The starting design is an 80-residue, three-helix minibinder modelled against a DUF3127 domain-containing protein from Bacteroidota.

Target sequence: MSFEVKGKLIFIGEVQTGQGRNGEWRKREFVIETQDTYPKQICFLLWNDKVELLDSCELNDIVQVRFQLASREYNGRWYTDATAYALQRRSMQEQDYVPATEQDDFPAGAAFTDDSEEELPF

Starting binder sequence: STFREKVEPVFDRAEEKYKGNKKIVSLLDFFYAYGLSLLKEIGDPRAALEGMLVMARANAEDYPELARELERDLRAALAQ

A model of the two together, with the target as the first chain:
Amino acid sequence: MSFEVKGKLIFIGEVQTGQGRNGEWRKREFVIETQDTYPKQICFLLWNDKVELLDSCELNDIVQVRFQLASREYNGRWYTDATAYALQRRSMQEQDYVPATEQDDFPAGAAFTDDSEEELPF
Amino acid sequence: STFREKVEPVFDRAEEKYKGNKKIVSLLDFFYAYGLSLLKEIGDPRAALEGMLVMARANAEDYPELARELERDLRAALAQ
């Protein structure tokens, strides 16, 4: 299951690391603010190679985020992870009122970057 | 850590089995990173295992054999 949301990039976290398989695992938080009448702040995590998606972004950029939601239970409480796997920078003039004409289904690609191969559903 | 030592062979085997599939290898790196990061944050190996399995199940529709194999092998590795 995958989702998309667009907003202004208001926070770029530092890369956190730890012992990974062949080197270090990496994770990085970022927060967007939606650009509607009642803006919402949404925090996402990027993992490993995906932390690099933010290297070409700056604060206040408008970005489209593709992400997966999953929740885990721990000690009677539920924690929801919003894991981003694609990040697309938009121009400051671009708006979300242009209808999408391409079918974009990423249930399999929750952990992958946006890839043109998934736009060719042979 | 004893947790890492127990799960590492499971991920080594899966990575070798699927080494020609970049999407699966990337998923394995993600599951491993997620679990180890959670262990570091919470300090509970059972929570780290369940987090890894939640992420594997989230991809089960597209990779059901991988998800099933990881659940079986990770549970066995951590059960002794």

All structures and outcomes here come from computation, and no affinity has been measured.

The binder's second helix lies across the target's strands. Its Phe30, Ala33, Tyr34 and Ser37 gather around target Trp25 and Trp47, with hydrogen bonds from Tyr34 to target Arg72 and Asp81 and from Ser37 to target Lys27. The first helix meets a target loop, where binder Glu8, Asp12 and Glu15 form salt bridges with target Arg21. Binder Ile42, Asp44 and Ala47 rest against target Tyr74. Each mutant is made from the running best, initially this design, and compared with it.

Q: What's E61R likely to do to binding?

A: Likely diminish it. Position 61, in the binder's third helix, makes no lasting contact with the target as either glutamate or arginine, so contacts do not explain the loss. Reversing the charge might disturb the binder's own helices or its longer-range attraction to the target. Glu61 stays.

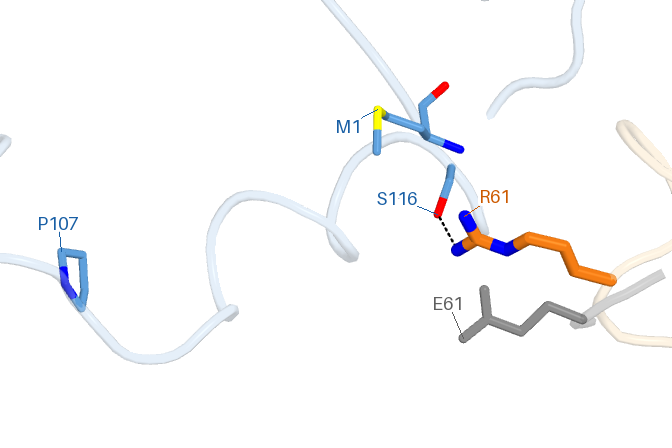
E61R with target Met1, Pro107 and Ser116, showing the old side chain in gray, the new one in orange and target residues in blue. These views use one predicted model apiece and draw its polar contacts as dashes; the text counts only contacts that most of the models share.

Q: Assume R4E were introduced. Is binding to the target predicted to drop?

A: No, it's predicted to stay about level. Arg4, in the binder's first helix, lies against target Gln19 and hydrogen bonds to it, whereas glutamate only grazes that residue. Since even a charge reversal is tolerated, this contact probably contributes little. The starting design remains the running best.

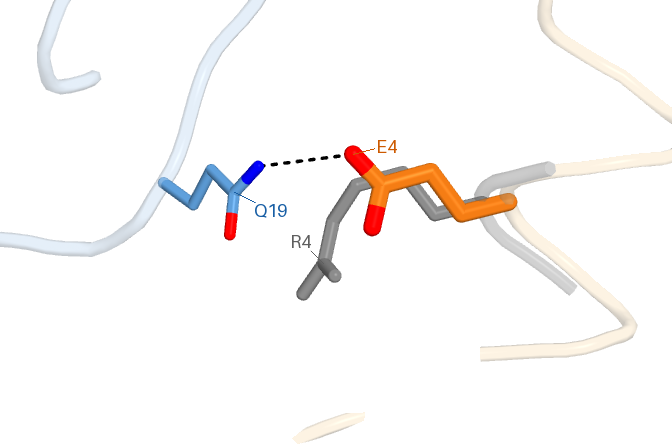
R4E beside target Gln19.

Q: Is predicted binding gained or reduced with D29N+L36M?

A: Gained. Both positions lie in the binder's second helix. Asp29 makes a backbone hydrogen bond with target Asn48, while Asn29 only brushes Asn48 and target Arg21. Met36, like the leucine it replaces, hardly reaches target Gln19 and Trp25.

These contacts offer no clear explanation. Removing a charge or adding a more flexible side chain may help the helix settle, but neither mutation can be credited alone. Both are carried into the new running best.

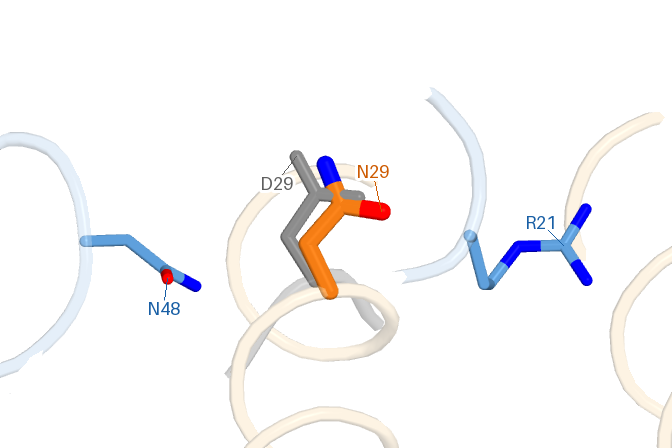
D29N with target Arg21 and Asn48.

Q: Is D44F expected to disrupt the binder's association with the target?

A: Yes, predicted association is severely disrupted. In the running best, Asp44 sits in the loop after the binder's second helix, touching target Tyr74 and hydrogen bonding to it. Phenylalanine keeps the touch but cannot make the bond, and a new hydrogen bond from binder Asn59 to target Gln68 does not compensate. The loop seems to suit a small polar residue, so Asp44 is retained.

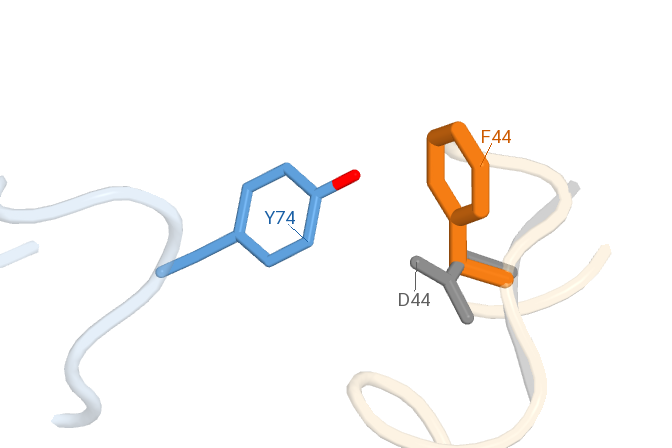
D44F next to target Tyr74.

Q: Which better describes the Y34D+M36F mutant: a stronger predicted binder than the running best, or a weaker one?

A: A much weaker one. Binder Tyr34 packs against target Trp47, Arg72 and Asp81 and hydrogen bonds to the last two. Aspartate gains a salt bridge with Arg72, but gives up the ring and puts a negative charge near Asp81. Binder Phe36 only skims target Trp25.

Elsewhere, binder Met55 reaches target Arg72, while Phe30 loses target Thr83 and Asp44 loses target Tyr74. Removing the tyrosine is the likelier cause, though the pairing prevents certainty. Neither mutation is kept.

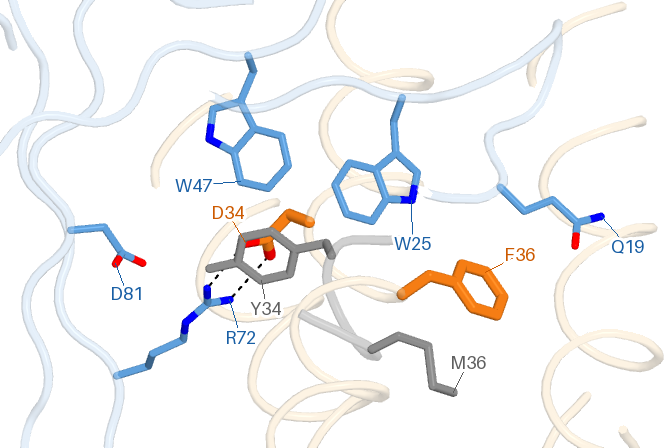
Y34D+M36F among target Gln19, Trp25, Trp47, Arg72 and Asp81.

Q: What's F11Y+R46K likely to do to binding?

A: Likely next to nothing. In the binder's first helix, tyrosine lies against target Arg21 as phenylalanine does. In the third, Arg46 only grazes target Tyr74 and Asn75, so little is lost when lysine makes no steady contact. Binder Arg4 picks up a hydrogen bond to the backbone of target Gly20 without evident benefit. Both substitutions are conservative, and the running best is unchanged.

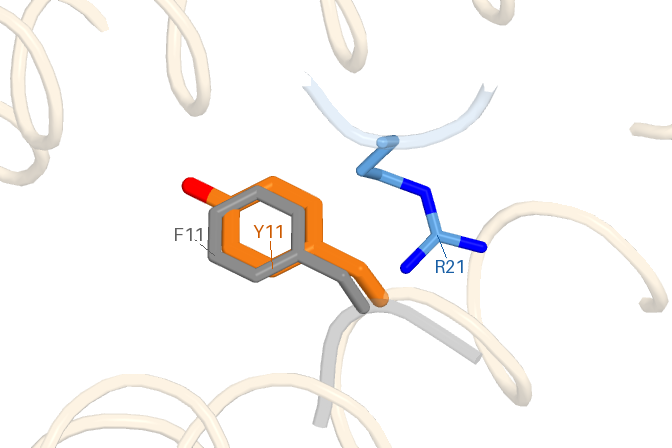
F11Y alongside target Arg21.

Q: Suppose S37E+M55L were introduced. Is binding predicted to drop?

A: Yes, it's predicted to drop sharply, and the mutant cannot be placed reliably on the target. In the running best, binder Ser37 nestles against target Trp25 and Trp47 and hydrogen bonds to target Lys27, while Met55 in the third helix rests on target Ala70. Glutamate could in principle pair with the lysine, but is probably too long and too charged to lie against the tryptophans. A contribution from Leu55 cannot be excluded, and both mutations are dropped.

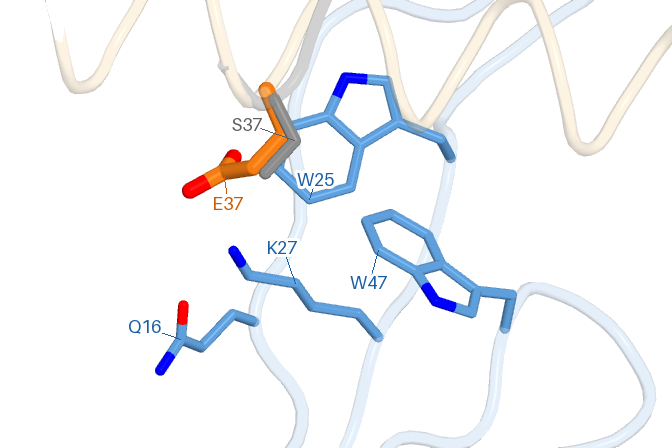
S37E, with the mutant laid onto the earlier design's pose, near target Gln16, Trp25, Lys27 and Trp47.

Q: Is modelled binding gained or reduced with S37P?

A: Greatly reduced. Proline still touches target Trp25, but loses the serine's contact with target Trp47 and its hydrogen bond to target Lys27. Binder Arg4 also stops packing against target Gln19, and Lys40 loses its bond to the backbone of target Thr17. Proline lacks both a hydroxyl and a backbone NH, so it plausibly costs a polar contact and distorts the second helix as well. Ser37 stays.

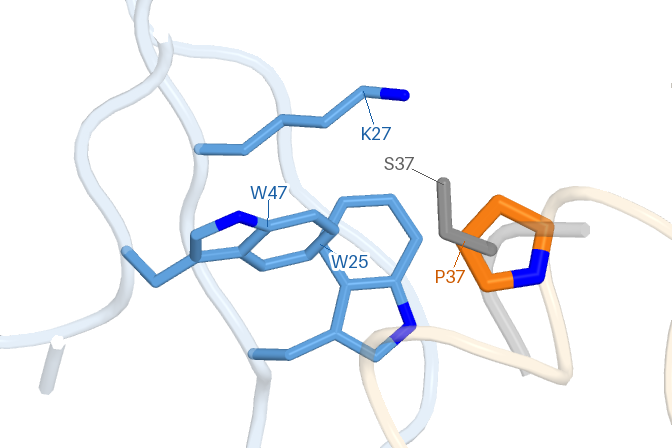
S37P with target Trp25, Lys27 and Trp47.

Q: Is Y34L+A58N predicted to disrupt association with the target?

A: Yes, and heavily. Binder Leu34 keeps contact with target Trp47 but loses the tyrosine's packing and hydrogen bonds with target Arg72 and Asp81. Binder Phe30 again leaves target Thr83.

In the third helix, Ala58 scarcely reaches target Gln68 and Ala70, whereas Asn58 hydrogen bonds to the first and packs against the second. The decline despite these gains suggests that hydrophobicity alone cannot replace Tyr34, although neither mutation is tested separately. The pair is discarded.

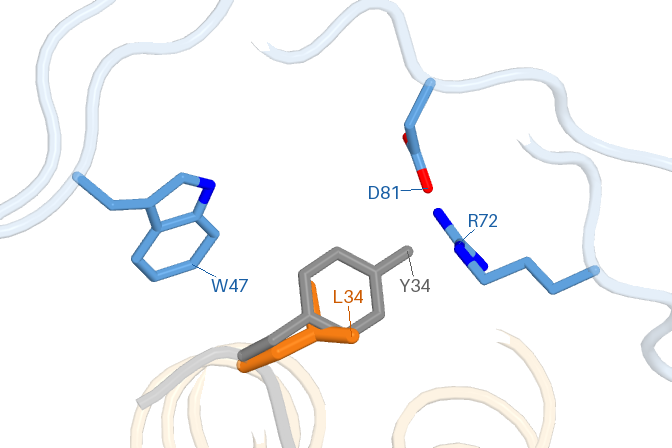
Y34L with target Trp47, Arg72 and Asp81.

Q: Is the Y34E+S37E mutant better described as a stronger predicted binder than the running best, or a weaker one?

A: A far weaker one, with no dependable bound arrangement to inspect. The mutations remove the binder's tyrosine, which bonds to target Arg72 and Asp81, and its serine, which bonds to target Lys27. Both normally lie against target Trp47. Burying two carboxylates on this aromatic surface is probably costly, even with positive target residues nearby. The running best stands.

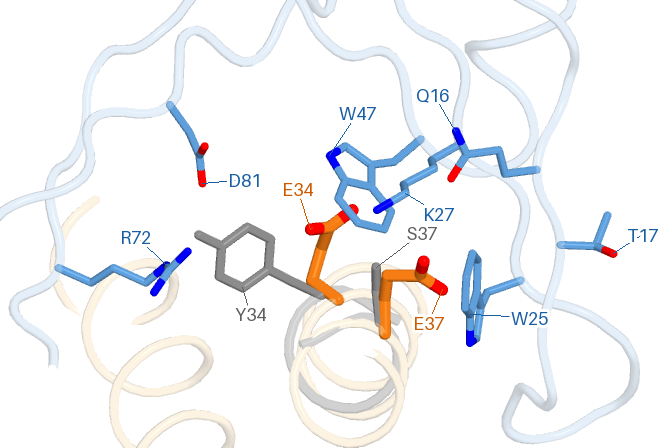
Y34E+S37E, laid onto the earlier design's pose, with target Gln16, Thr17, Trp25, Lys27, Trp47, Arg72 and Asp81.

Q: What's K40S+A47F likely to do to binding?

A: Likely diminish it a great deal. Lys40, late in the binder's second helix, hydrogen bonds to the backbone of target Thr17, while the shorter serine makes no lasting contact. In the third helix, Ala47 touches target Tyr74, and phenylalanine extends the contact to target Arg72. Binder Phe30 meanwhile loses target Thr83. The missing bond, a bulky ring shifting the fit, or both could be responsible. Neither mutation goes forward.

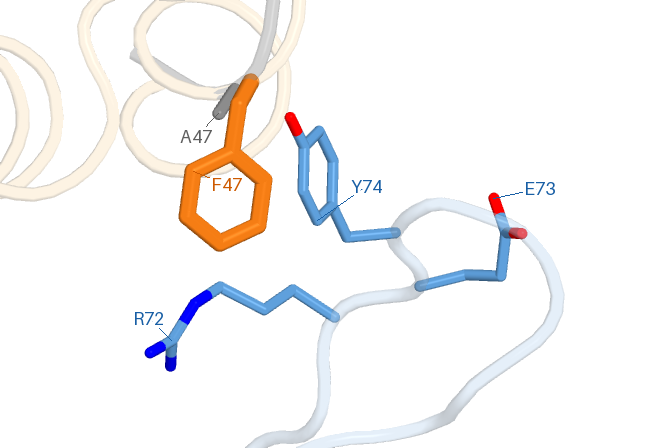
A47F beside target Arg72, Glu73 and Tyr74.

Q: Assume F11Q+M55N were introduced. Is binding predicted to drop?

A: Yes, it's predicted to drop. Binder Gln11 still lies against target Arg21, but without the aromatic face that phenylalanine or tyrosine offers. Binder Asn55 loses the methionine's contact with target Ala70 and finds no other. Each mutation trades a hydrophobic side chain for an amide, so poorer packing at either site could explain the result. Phe11 and Met55 remain.

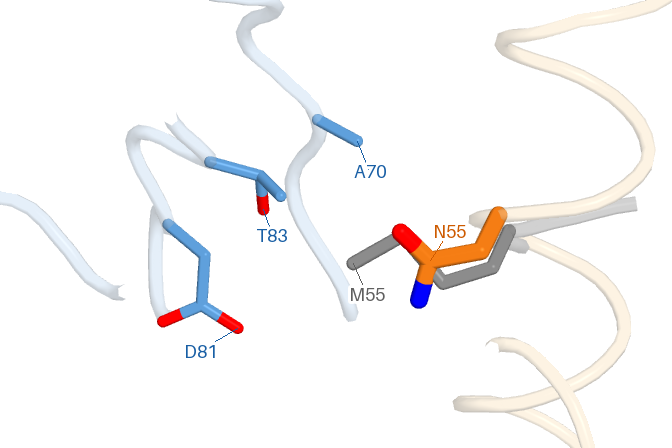
M55N with target Ala70, Asp81 and Thr83.

Q: Is predicted binding gained or reduced with E8N?

A: Gained. Glu8, in the binder's first helix, forms a salt bridge with target Arg21, and asparagine packs against that arginine instead. Elsewhere, binder Arg4 bonds to the backbone of target Gly20, Asn29 makes a backbone hydrogen bond with target Asn48, and Met36 settles onto target Trp25.

Binder Asp12 and Glu15 already pair with Arg21, so another acid may be redundant, and a shorter, neutral residue may let the target loop fit more closely. E8N joins D29N+L36M in the running best.

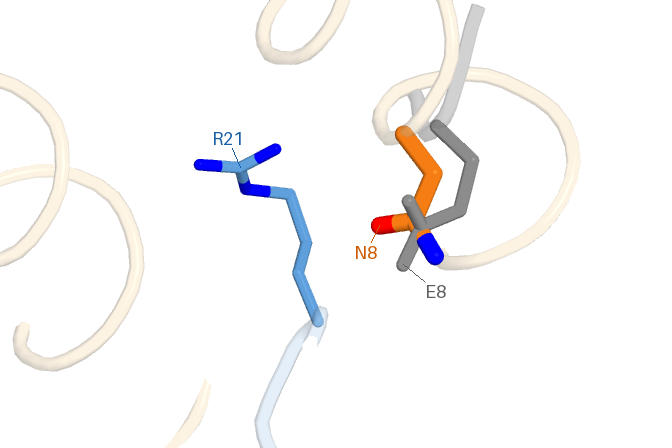
E8N beside target Arg21.

Q: Is R4Q expected to disrupt the binder's association with the target?

A: No, predicted association is essentially unaffected. Binder Arg4 now lies against target Gln19 and bonds to the backbone of target Gly20, while glutamine only brushes both. As with R4E, giving up the arginine's contacts costs little, perhaps because they are exposed to water. With no clear gain, Arg4 stays.

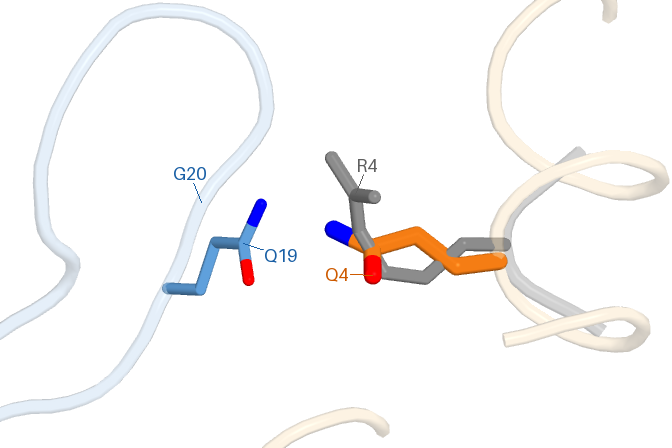
R4Q near target Gln19 and Gly20.

Q: Which better describes R4H+S37V: a stronger predicted binder than the running best, or a weaker one?

A: A much weaker one. Binder His4 has no steady hold on the target. Val37 preserves packing against target Trp25 and Trp47 but cannot hydrogen bond to target Lys27. Binder Asn29 trades its bond with target Asn48 for one with target Asn22, while Asn8 loses target Arg21 and Phe30 loses target Thr83.

Because position 4 tolerates other substitutions, suspicion falls on the valine, which is branched and lacks serine's hydroxyl. That remains an inference, and both mutations are dropped.

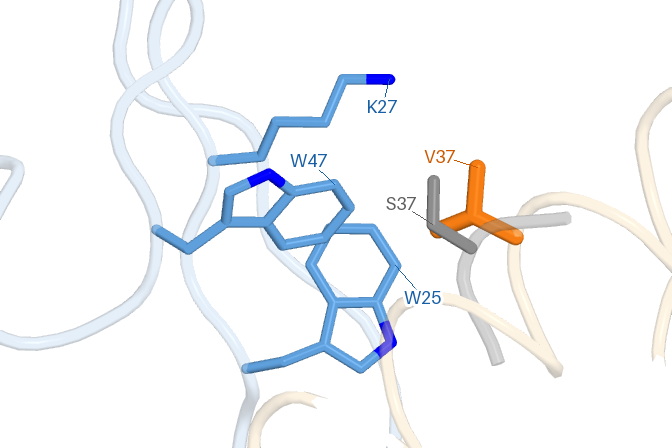
S37V with target Trp25, Lys27 and Trp47.

Q: What's Y32T+K40Y likely to do to binding?

A: Likely diminish it. Tyr32, in the binder's second helix, covers target Gly20 and Arg21, while the smaller threonine reaches only Arg21. Binder Lys40 bonds to the backbone of target Thr17 and now also lies against target Trp25, but tyrosine holds neither contact. Binder Tyr34 also stops packing against target Arg72, and Met36 against Trp25. Either mutation could loosen the helix's fit, and neither is kept.

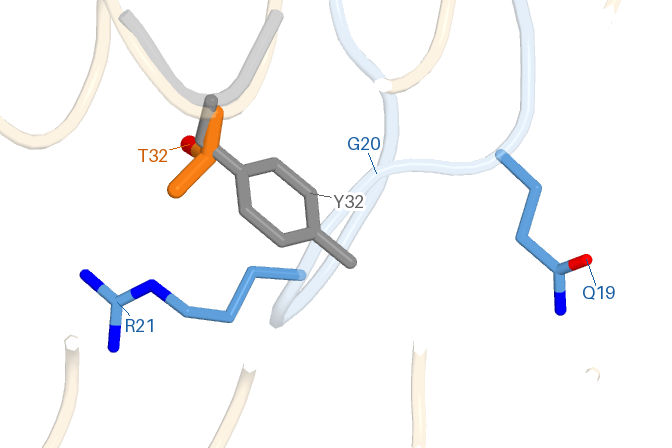
Y32T with target Gln19, Gly20 and Arg21.

Q: Suppose Y32E+D44L were introduced. Is binding predicted to drop?

A: Yes, a drop is predicted. Binder Glu32 keeps the tyrosine's contacts with target Gly20 and Arg21, adding a salt bridge to Arg21 and a hydrogen bond to its backbone. Leu44 touches target Tyr74 but loses the aspartate's hydrogen bond.

Binder Arg4 shifts its bond from the backbone of target Gly20 to that of Gln19, Ser26 meets target Phe122, and Asn59 bonds to target Gln68. The decline despite these additions echoes D44F and suggests that position 44 dislikes hydrophobic replacements, though losing the Tyr32 ring may also matter. The running best is unchanged.

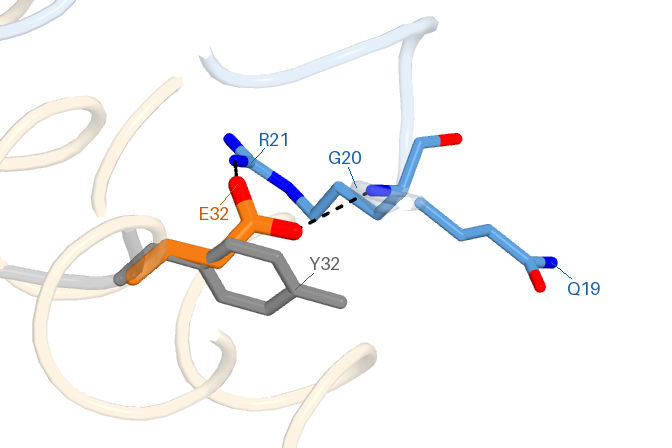
Y32E with target Gln19, Gly20 and Arg21.

The best design overall carries E8N+D29N+L36M. It is predicted to bind far better than the starting design, with a confidently modelled interface.

Final binder sequence: STFREKVNPVFDRAEEKYKGNKKIVSLLNFFYAYGMSLLKEIGDPRAALEGMLVMARANAEDYPELARELERDLRAALAQ

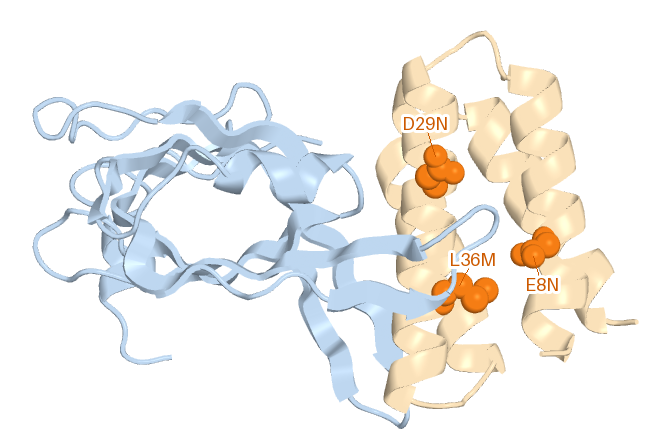
The whole final complex, with the target in pale blue, the binder in pale orange and the side chains that differ from the start as orange spheres.

The predictions favor a binder whose second helix fits closely over target Trp25 and Trp47, supported by Phe30 and Ala33. Binder position 37 appears to need a small hydroxyl side chain that reaches target Lys27, and position 34 a tyrosine that both packs and hydrogen bonds at target Arg72 and Asp81. The predictions also favor Asp44 bonding to target Tyr74. On evidence from paired mutations only, they support the long Lys40 reaching the backbone of target Thr17, a small Ala47, and Met55 against target Ala70.

Around target Arg21, the favored binder keeps aromatic rings at 11 and 32 and acids at 12 and 15, with a neutral asparagine at 8. Asn29 and Met36 are favored as a pair, while position 4 tolerates glutamate or glutamine.

The predictions argue against acids or leucine at binder position 34, proline, valine or glutamate at 37, large hydrophobic residues at 44, and arginine at 61. On this target, an added salt bridge or hydrogen bond is no assurance of better predicted binding when it comes at the expense of the existing fit.